# Design review: a two-helix minibinder against a sulfurtransferase

The target is a putative mitochondrial thiosulfate sulfurtransferase from Apocrita, and the chain shown may be one domain of it. Enzymes of this family move sulfur from a donor molecule to an acceptor.

Target sequence: MAEGDKKDLSVYYKDILEAQKDNNVLIIDVREQNEINETGKLPGSIHIPMGNVSNVLSSLSPKDFRNTFDKEKPSKDTKIILSCRSGKRSAMVQEEIQKLGYQKAYNYVGGWLDWENNQKV

The binder is a 63-residue minibinder whose two helices lie against the target.

Starting design, the first baseline: NPLAYERRMRRRIEREAAARVEYILANYGPDFDSPEAEREYAREQFDWLMRVGMKILRKEMAQ

Predicted structure:
């Protein structure tokens, strides 16, 4: 029996709010540095540009990861939420790291645009 | 000499970052609108890799 389609693991704005309060969930903003310079990263996230996520997860020691990002390096059982500007790049990263064994990798649908829209008063 | 050590390790980090950028371009590079867009993308990847590598090095050296 299939365990479910990995590409369908999605989260939405309220899931982000919950995740920001949960030390067991890792949120990764996969936008490029210039986008981060313009807006800041998604609050509660660490910033790893999309082309580096797989390598960081595969290659940085737990010590170096913590020293770089001030978060524990995730295990394969850790819930990871990936975010970009619109959800497209982060969906690609989601699929990539699921293939590395991070089965709890989720995509934030709508990404920064959705987050920003939900901050308007 | 800590300055000499840092310079040697920086050069190593630069070489490793450059090699990784080539890999990133080959495997994650989008369709670029121009050669300048490709160079800007590559430059951003290199800079990010250098920031991380140097942060790790400097924390090692502070111990």
């Amino acid at each position: 029996m299939a365990e479910g389609d990995k590409k369908d693991l999605s989260v939405y704005y309220k899931d982000i709010l919950e995740a920001q309060k949960d030390n067991n969930v890792l949120i990764i903003d996969v936008r490029e540095q210039n986008e981060i310079n313009e807006t800041g990263k998604l609050p509660g996230s660490i910033h790893i540009p999309m082309g580096n996520v797989s390598n960081v997860l595969s290659s940085l020691s737990p010590k170096d990861f913590r020293n770089t990002f001030d978060k524990e390096k995730p295990s394969k059982d850790t819930k990871i939420i990936l975010s970009c500007r619109s959800g497209k790049r982060s969906a690609m990263v989601q699929e990539e790291i699921q293939k590395l064994g991070y089965q709890k990798a989720y995509n934030y649908v709508g990404g920064w645009l959705d987050w920003e829209n939900n901050q308007k008063v | 000499n800590p300055l000499a050590y840092e310079r040697r390790m920086r050069r190593r980090i630069e070489r490793e970052a450059a090699a990784r950028v080539e890999y990133i371009l080959a495997n994650y590079g989008p369709d670029f609108d121009s050669p300048e867009a490709e160079r800007e993308y590559a430059r951003e990847q290199f800079d990010w890799l250098m920031r991380v590598g140097m942060k790790i090095l400097r924390k090692e050296m502070a111990q």

Every structure and every binding outcome below is computed; nothing has been measured.

## The site

The site on the target is mixed in character. Its middle is largely nonpolar, with Ile48, Pro49, Met50 and Phe69 close to small or polar residues such as Gly51, Asn52 and Asn55. Around this lie charged and polar residues: Glu32 and Gln33 on one side, Lys63, Asp64, Asn67 and Thr68 along a helix, and Glu96 in a helix of its own.

## Polar positions on both helices

Trial 1 makes the change R20K on helix 1. Under R20K, the predicted affinity of this binder moves sharply downward, and the baseline stays. In the baseline, Arg20 packs against target Asn55. The lysine variant has no reliably predicted placement, so its contacts cannot be read. Both side chains are positive, so charge alone is not the answer; arginine's larger, flatter head group probably suits this polar spot better.

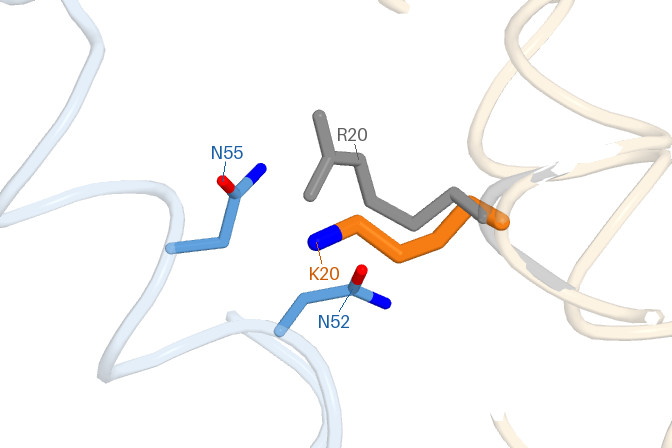
R20K laid onto the earlier design's pose, with the old side chain in gray, the new one in orange, and target Asn52 and Asn55 in blue. Here and below, any dashes link polar atoms that lie close in one sampled model; the text counts only contacts that most of the models share.

Trial 2 makes the change E44K on helix 2. Within the binder, this change is predicted to decrease affinity for the target by a large margin, so it is not kept. Glu44 packs against target Asn34, and the prediction gives no dependable pose once lysine replaces it. Target Glu32 is nearby and might be expected to welcome a positive charge, so the contacts do not explain this loss.

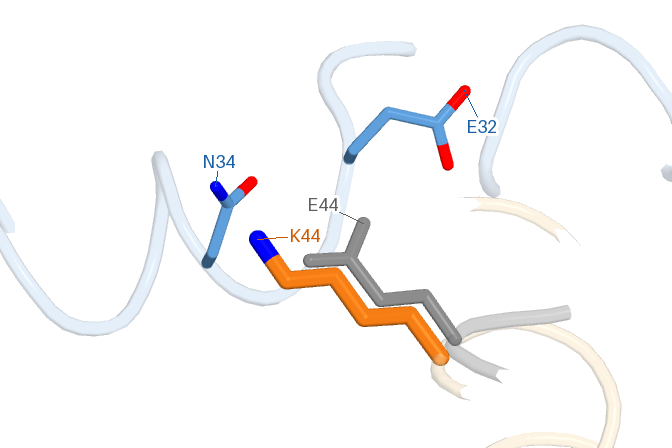
E44K laid onto the earlier design's pose, near target Glu32 and Asn34.

Trial 3 makes the change K55R, further along helix 2. Against the target, the K55R form is predicted to perform worse than the baseline, which remains in place. Lys55 packs on target Thr68 and hydrogen-bonds to its backbone. Arg55 keeps both contacts, adds a hydrogen bond to the backbone of Asn67, and forms a salt bridge with Asp70. More contacts do not bring a better prediction here; perhaps the bulkier arginine fits less comfortably, though the contacts do not show it.

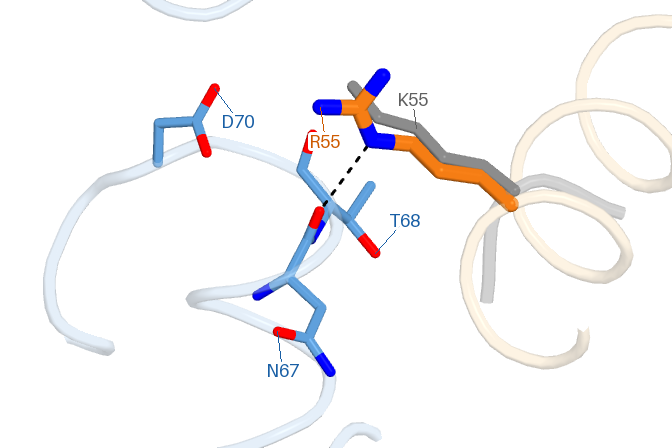
K55R beside target Asn67, Thr68 and Asp70.

## Tyr28, Trp48 and Ile56

Trial 4 makes the change Y28L, near the end of helix 1. Against the baseline, the Y28L variant loses heavily on predicted affinity and is dropped. Tyr28 packs on target Gly51 and Glu96 and also hydrogen-bonds to Glu96. Leucine has neither an aromatic ring nor a hydroxyl, so it cannot make that hydrogen bond, which probably contributes to the loss. No trustworthy pose is predicted for it.

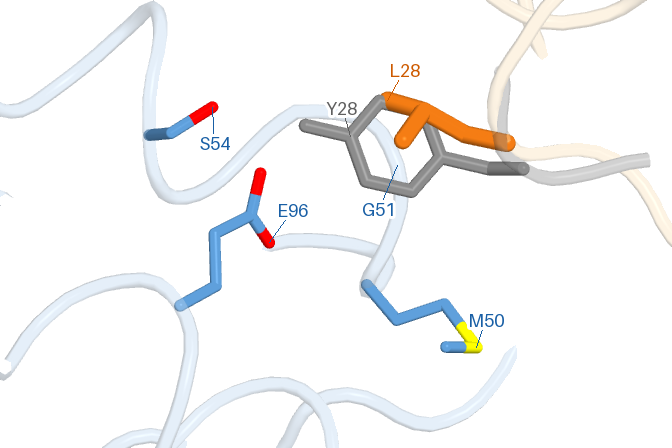
Y28L near target Met50, Gly51, Ser54 and Glu96.

Trial 5 makes the changes W48M/I56M, both on helix 2. Under W48M/I56M, the predicted affinity of this binder moves far downward, and the baseline is unchanged. Trp48 covers target His47, Ile48, Pro49, Asn52 and Phe69, while Ile56 packs on Asp64. Neither methionine has a confident placement. Losing the broad indole ring is a likely cost, but the pair alone cannot divide the blame.

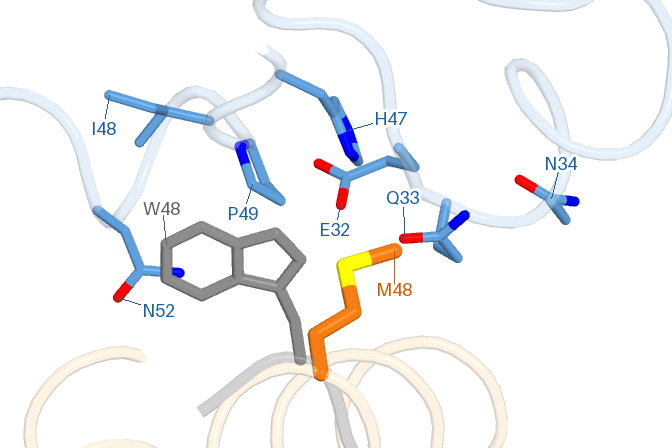
W48M laid onto the earlier design's pose, among target Glu32, Gln33, Asn34, His47, Ile48, Pro49 and Asn52.

Trial 6 makes the change I56M by itself. Within the binder, I56M is predicted to decrease affinity for the target, plainly but less severely than the pair in trial 5, and it is not carried forward. Met56 still packs on target Asp64 and also reaches Leu60. The extra contact does not explain the loss; methionine's greater flexibility may be a cost. The larger drop for the pair suggests that W48M adds harm, at least in that combination.

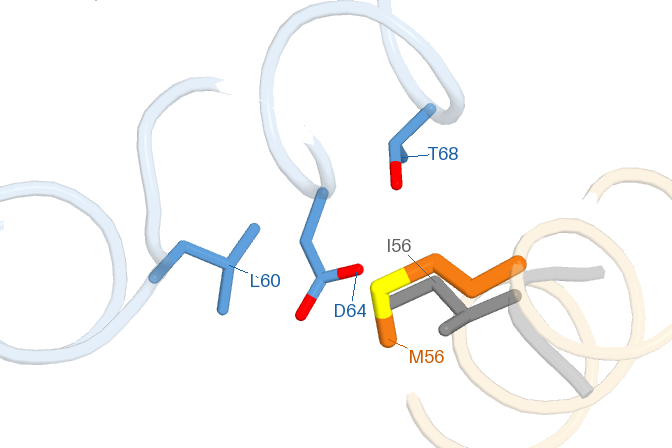
I56M beside target Leu60, Asp64 and Thr68.

Trial 7 makes the change Y28I. Against the target, the Y28I form is predicted to perform worse than the baseline, which stands. Ile28 keeps the packing on target Gly51 but loses both the packing on Glu96 and the hydrogen bond to it. That fits a need for tyrosine's ring and hydroxyl, although the contacts do not say why isoleucine fares less badly than leucine. Elsewhere, binder Glu60 now sits close to target Asp64, two like charges.

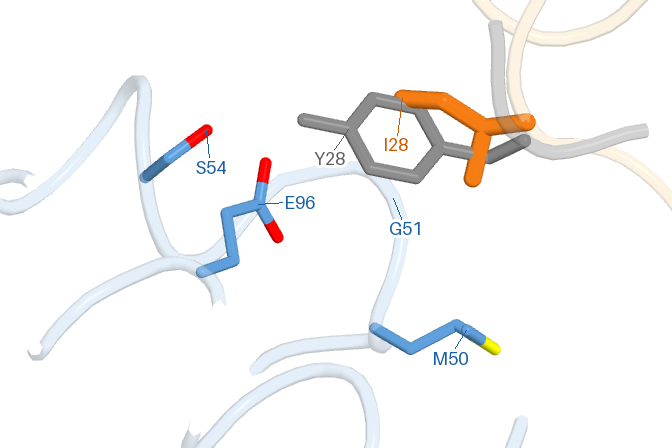
Y28I near target Met50, Gly51, Ser54 and Glu96.

Trial 8 makes the change W48K. Against the baseline, the W48K variant loses by a wide margin on predicted affinity and is set aside. Tryptophan's wide nonpolar surface gives way to a flexible, charged chain, and the predicted pose is no longer dependable. A lysine is probably a poor match for the patch around target Ile48, Pro49 and Phe69.

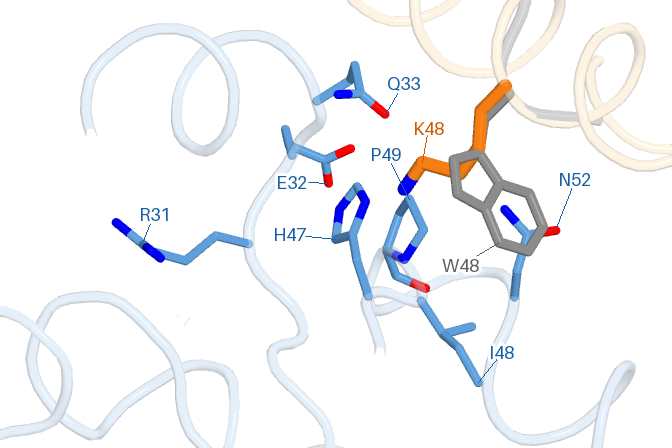
W48K laid onto the earlier design's pose, among target Arg31, Glu32, Gln33, His47, Ile48, Pro49 and Asn52.

Trial 9 makes the change Y28S. Under Y28S, the predicted affinity of this binder moves steeply downward, and the baseline holds. Ser28 has no steady contact with the target, so the links to Gly51 and Glu96 are both gone. Serine does carry a hydroxyl, but it is probably too small to replace tyrosine. Binder Glu60 again lies near target Asp64.

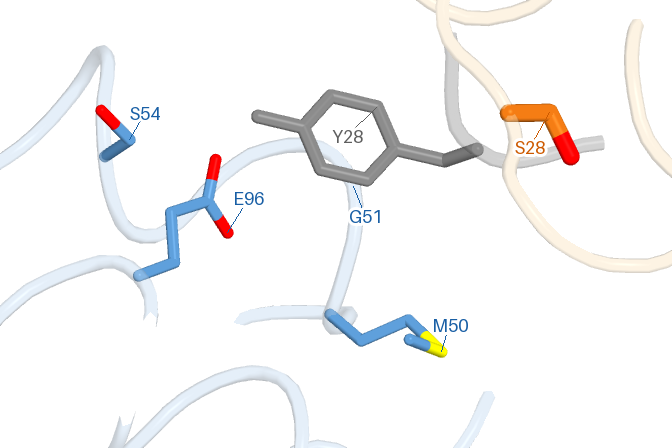
Y28S near target Met50, Gly51, Ser54 and Glu96.

## Ile24, the end of helix 2, and the loop

Trial 10 makes the change I24Q on helix 1. Within the binder, I24Q is predicted to decrease affinity for the target greatly, so it is not adopted. Ile24 touches target Gly51 and Asn52 only lightly, whereas Gln24 hydrogen-bonds to Asn52. The new bond evidently does not pay for the change; a likely reason is that a polar amide replaces a nonpolar side chain.

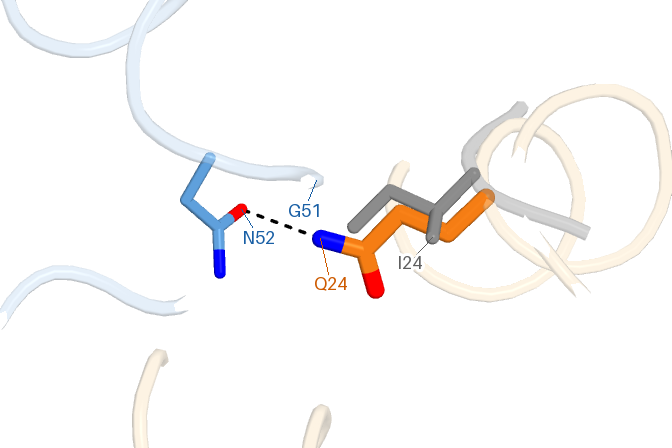
I24Q beside target Gly51 and Asn52.

Trial 11 makes the change E60R, near the end of helix 2. Against the target, the E60R form is predicted to perform better than the baseline and becomes the new one. Glu60 has no steady contact in the earlier design, while Arg60 forms a salt bridge with target Asp64. Replacing a negative charge with a positive one beside an aspartate probably accounts for the gain, even though Trp48 loses its packing on His47.

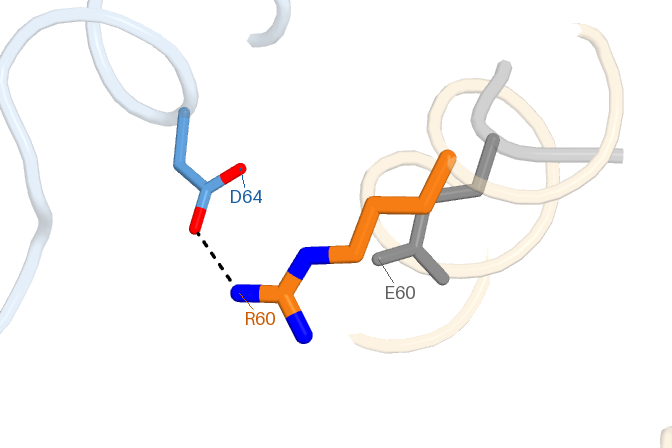
E60R beside target Asp64.

Trial 12 makes the change G29A, in the loop after helix 1. Against the baseline, the G29A variant wins on predicted affinity and is carried forward with E60R. Neither glycine nor alanine has a steady contact with the target, so the contacts do not explain the gain. Alanine's backbone is less flexible than glycine's, which may help the binder hold its shape.

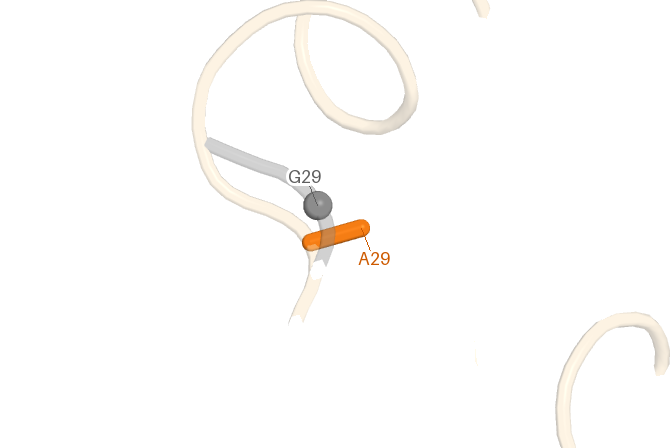
G29A in the binder's loop, with no target residue close enough to be drawn.

## Both helices again

Trial 13 makes the changes I24F/K59F, one on each helix. Under I24F/K59F, the predicted affinity of this binder moves far downward, and the baseline stays. Phe24 packs on target Met50 and Gly51, and Phe59 on Lys63 and Asn67, where Lys59 packs on Asn67 alone. Meanwhile Tyr28 loses its packing on Gly51, and Gln63 its hydrogen bond to Lys63. The bulk of the new rings may disturb these neighbors, but the two changes cannot be separated.

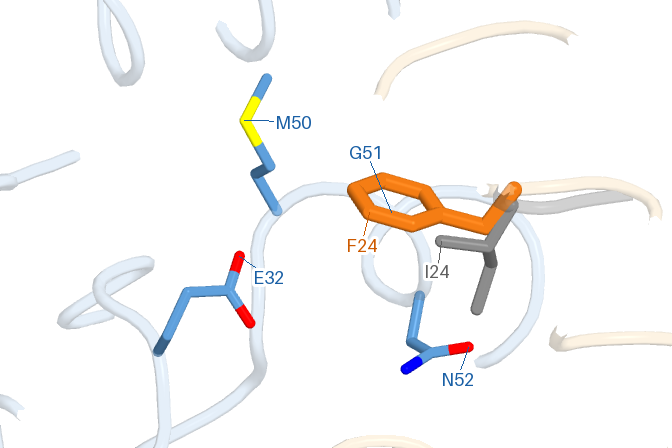
I24F near target Glu32, Met50, Gly51 and Asn52.

Trial 14 makes the change R51P in helix 2. Within the binder, R51P is predicted to decrease affinity for the target severely, and it is rejected. Arg51 hydrogen-bonds to target Gln33 and packs on it. Proline cannot make that side-chain bond and tends to disrupt a helix, which probably explains why no reliable pose remains.

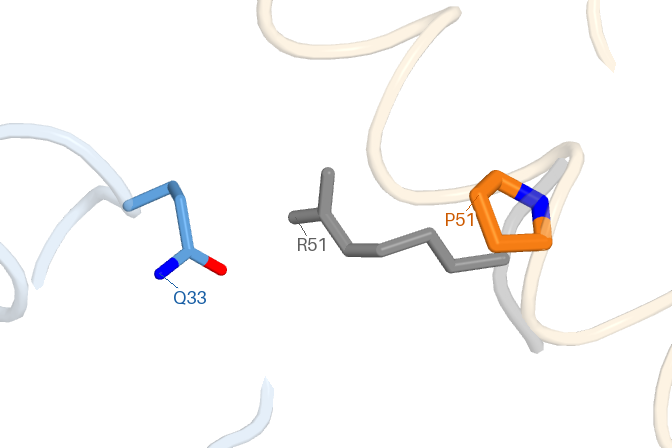
R51P beside target Gln33.

Trial 15 makes the change Y41R at the start of helix 2. Against the target, the Y41R form is predicted to perform far worse than the baseline, which is retained. Tyr41 only grazes target Glu32; Arg41 packs on it and forms a salt bridge. Gln45 also gains a hydrogen bond to Asn52, but Glu44 comes close to Glu32, a like charge. The loss of the aromatic ring may matter, yet the contacts do not account for so large a drop.

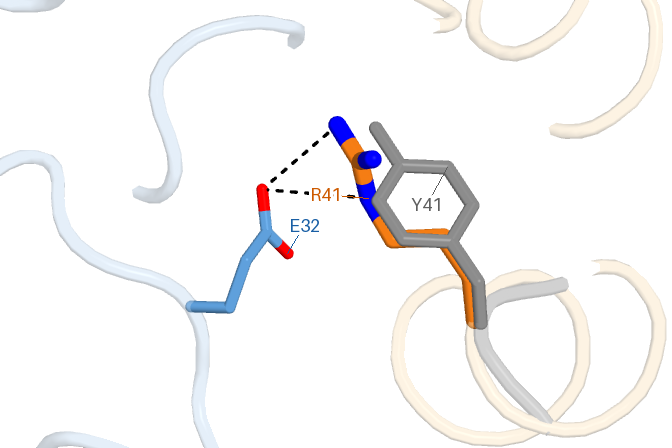
Y41R beside target Glu32.

Trial 16 makes the change I24Q, now on the baseline that holds E60R and G29A. Against that baseline, the I24Q variant loses heavily on predicted affinity and is not kept. Gln24 hydrogen-bonds to target Asn52 and to the backbone of Gly51. As in trial 10, hydrogen bonds do not make up for the lost nonpolar side chain, the likeliest common cause.

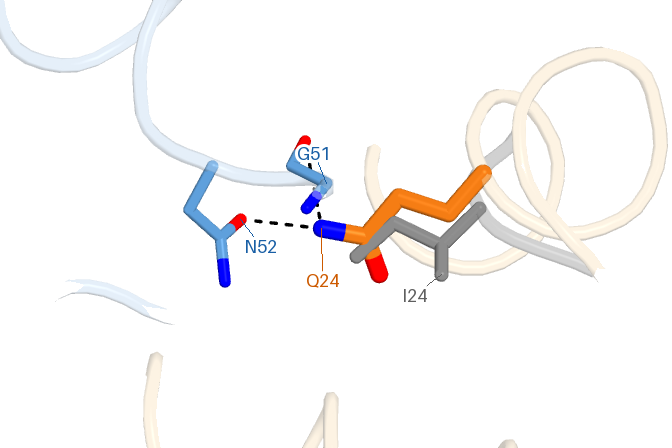
I24Q beside target Gly51 and Asn52, on the later baseline.

Trial 17 makes the changes E44S/Q45N, neighbors on helix 2. Under E44S/Q45N, the predicted affinity of this binder moves upward, and both changes join the baseline. Glu44 packs on target Asn34, while Ser44 only brushes Gln33. Gln45 hydrogen-bonds to Glu32; Asn45 bonds to both Glu32 and Asn52. The added hydrogen bond may help, as may removing a negative charge near Glu32, but neither change is tested alone.

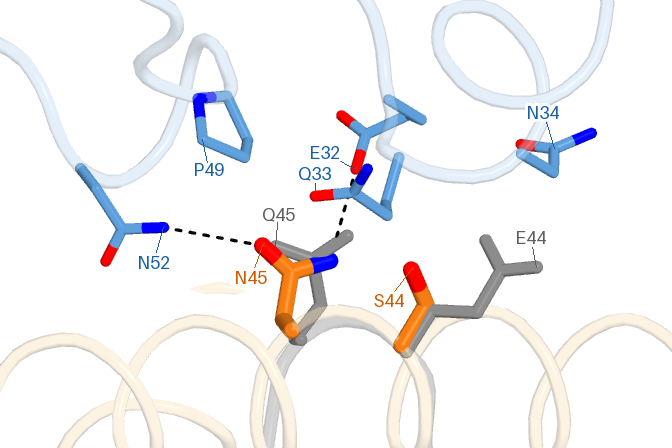
E44S/Q45N near target Glu32, Gln33, Asn34, Pro49 and Asn52.

## The leading design

The best design overall carries G29A, E44S, Q45N and E60R, and is predicted to bind far better than the start.

Final design: NPLAYERRMRRRIEREAAARVEYILANYAPDFDSPEAEREYARSNFDWLMRVGMKILRKRMAQ

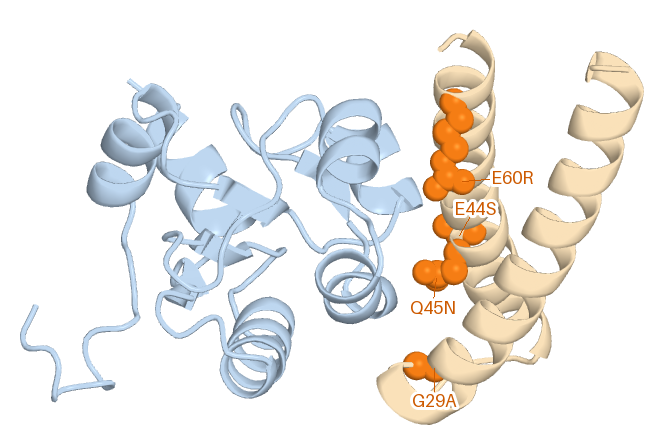
The whole final complex, with the target in pale blue, the binder in pale orange, and the side chains that differ from the start as orange spheres.

## What this target wants from a binder

The predictions favor a broad aromatic side chain at binder position 48, where tryptophan covers target His47, Ile48, Pro49, Asn52, Val56 and Phe69. Lysine there is strongly disfavored; methionine is tested only alongside I56M. They also favor tyrosine at 28, which pairs packing on Gly51 and Glu96 with a hydrogen bond to Glu96; leucine, isoleucine and serine all fall short.

Position 24 favors nonpolar isoleucine over glutamine in both settings, while phenylalanine remains unresolved. Isoleucine is preferred to methionine at 56, and tyrosine to arginine at 41.

Among charged positions, arginine suits 20 better than lysine, lysine suits 55 better than arginine, and arginine at 60 answers target Asp64. At 51, arginine bonds to Gln33; proline is best avoided. Lysine is disfavored at 44, whereas serine there with asparagine at 45 is favored as a pair. Alanine at 29 helps without touching the target.

The broader caution is that an added hydrogen bond or salt bridge is no guarantee of a gain: K55R, I24Q and Y41R all add polar contacts and are still predicted to bind less well.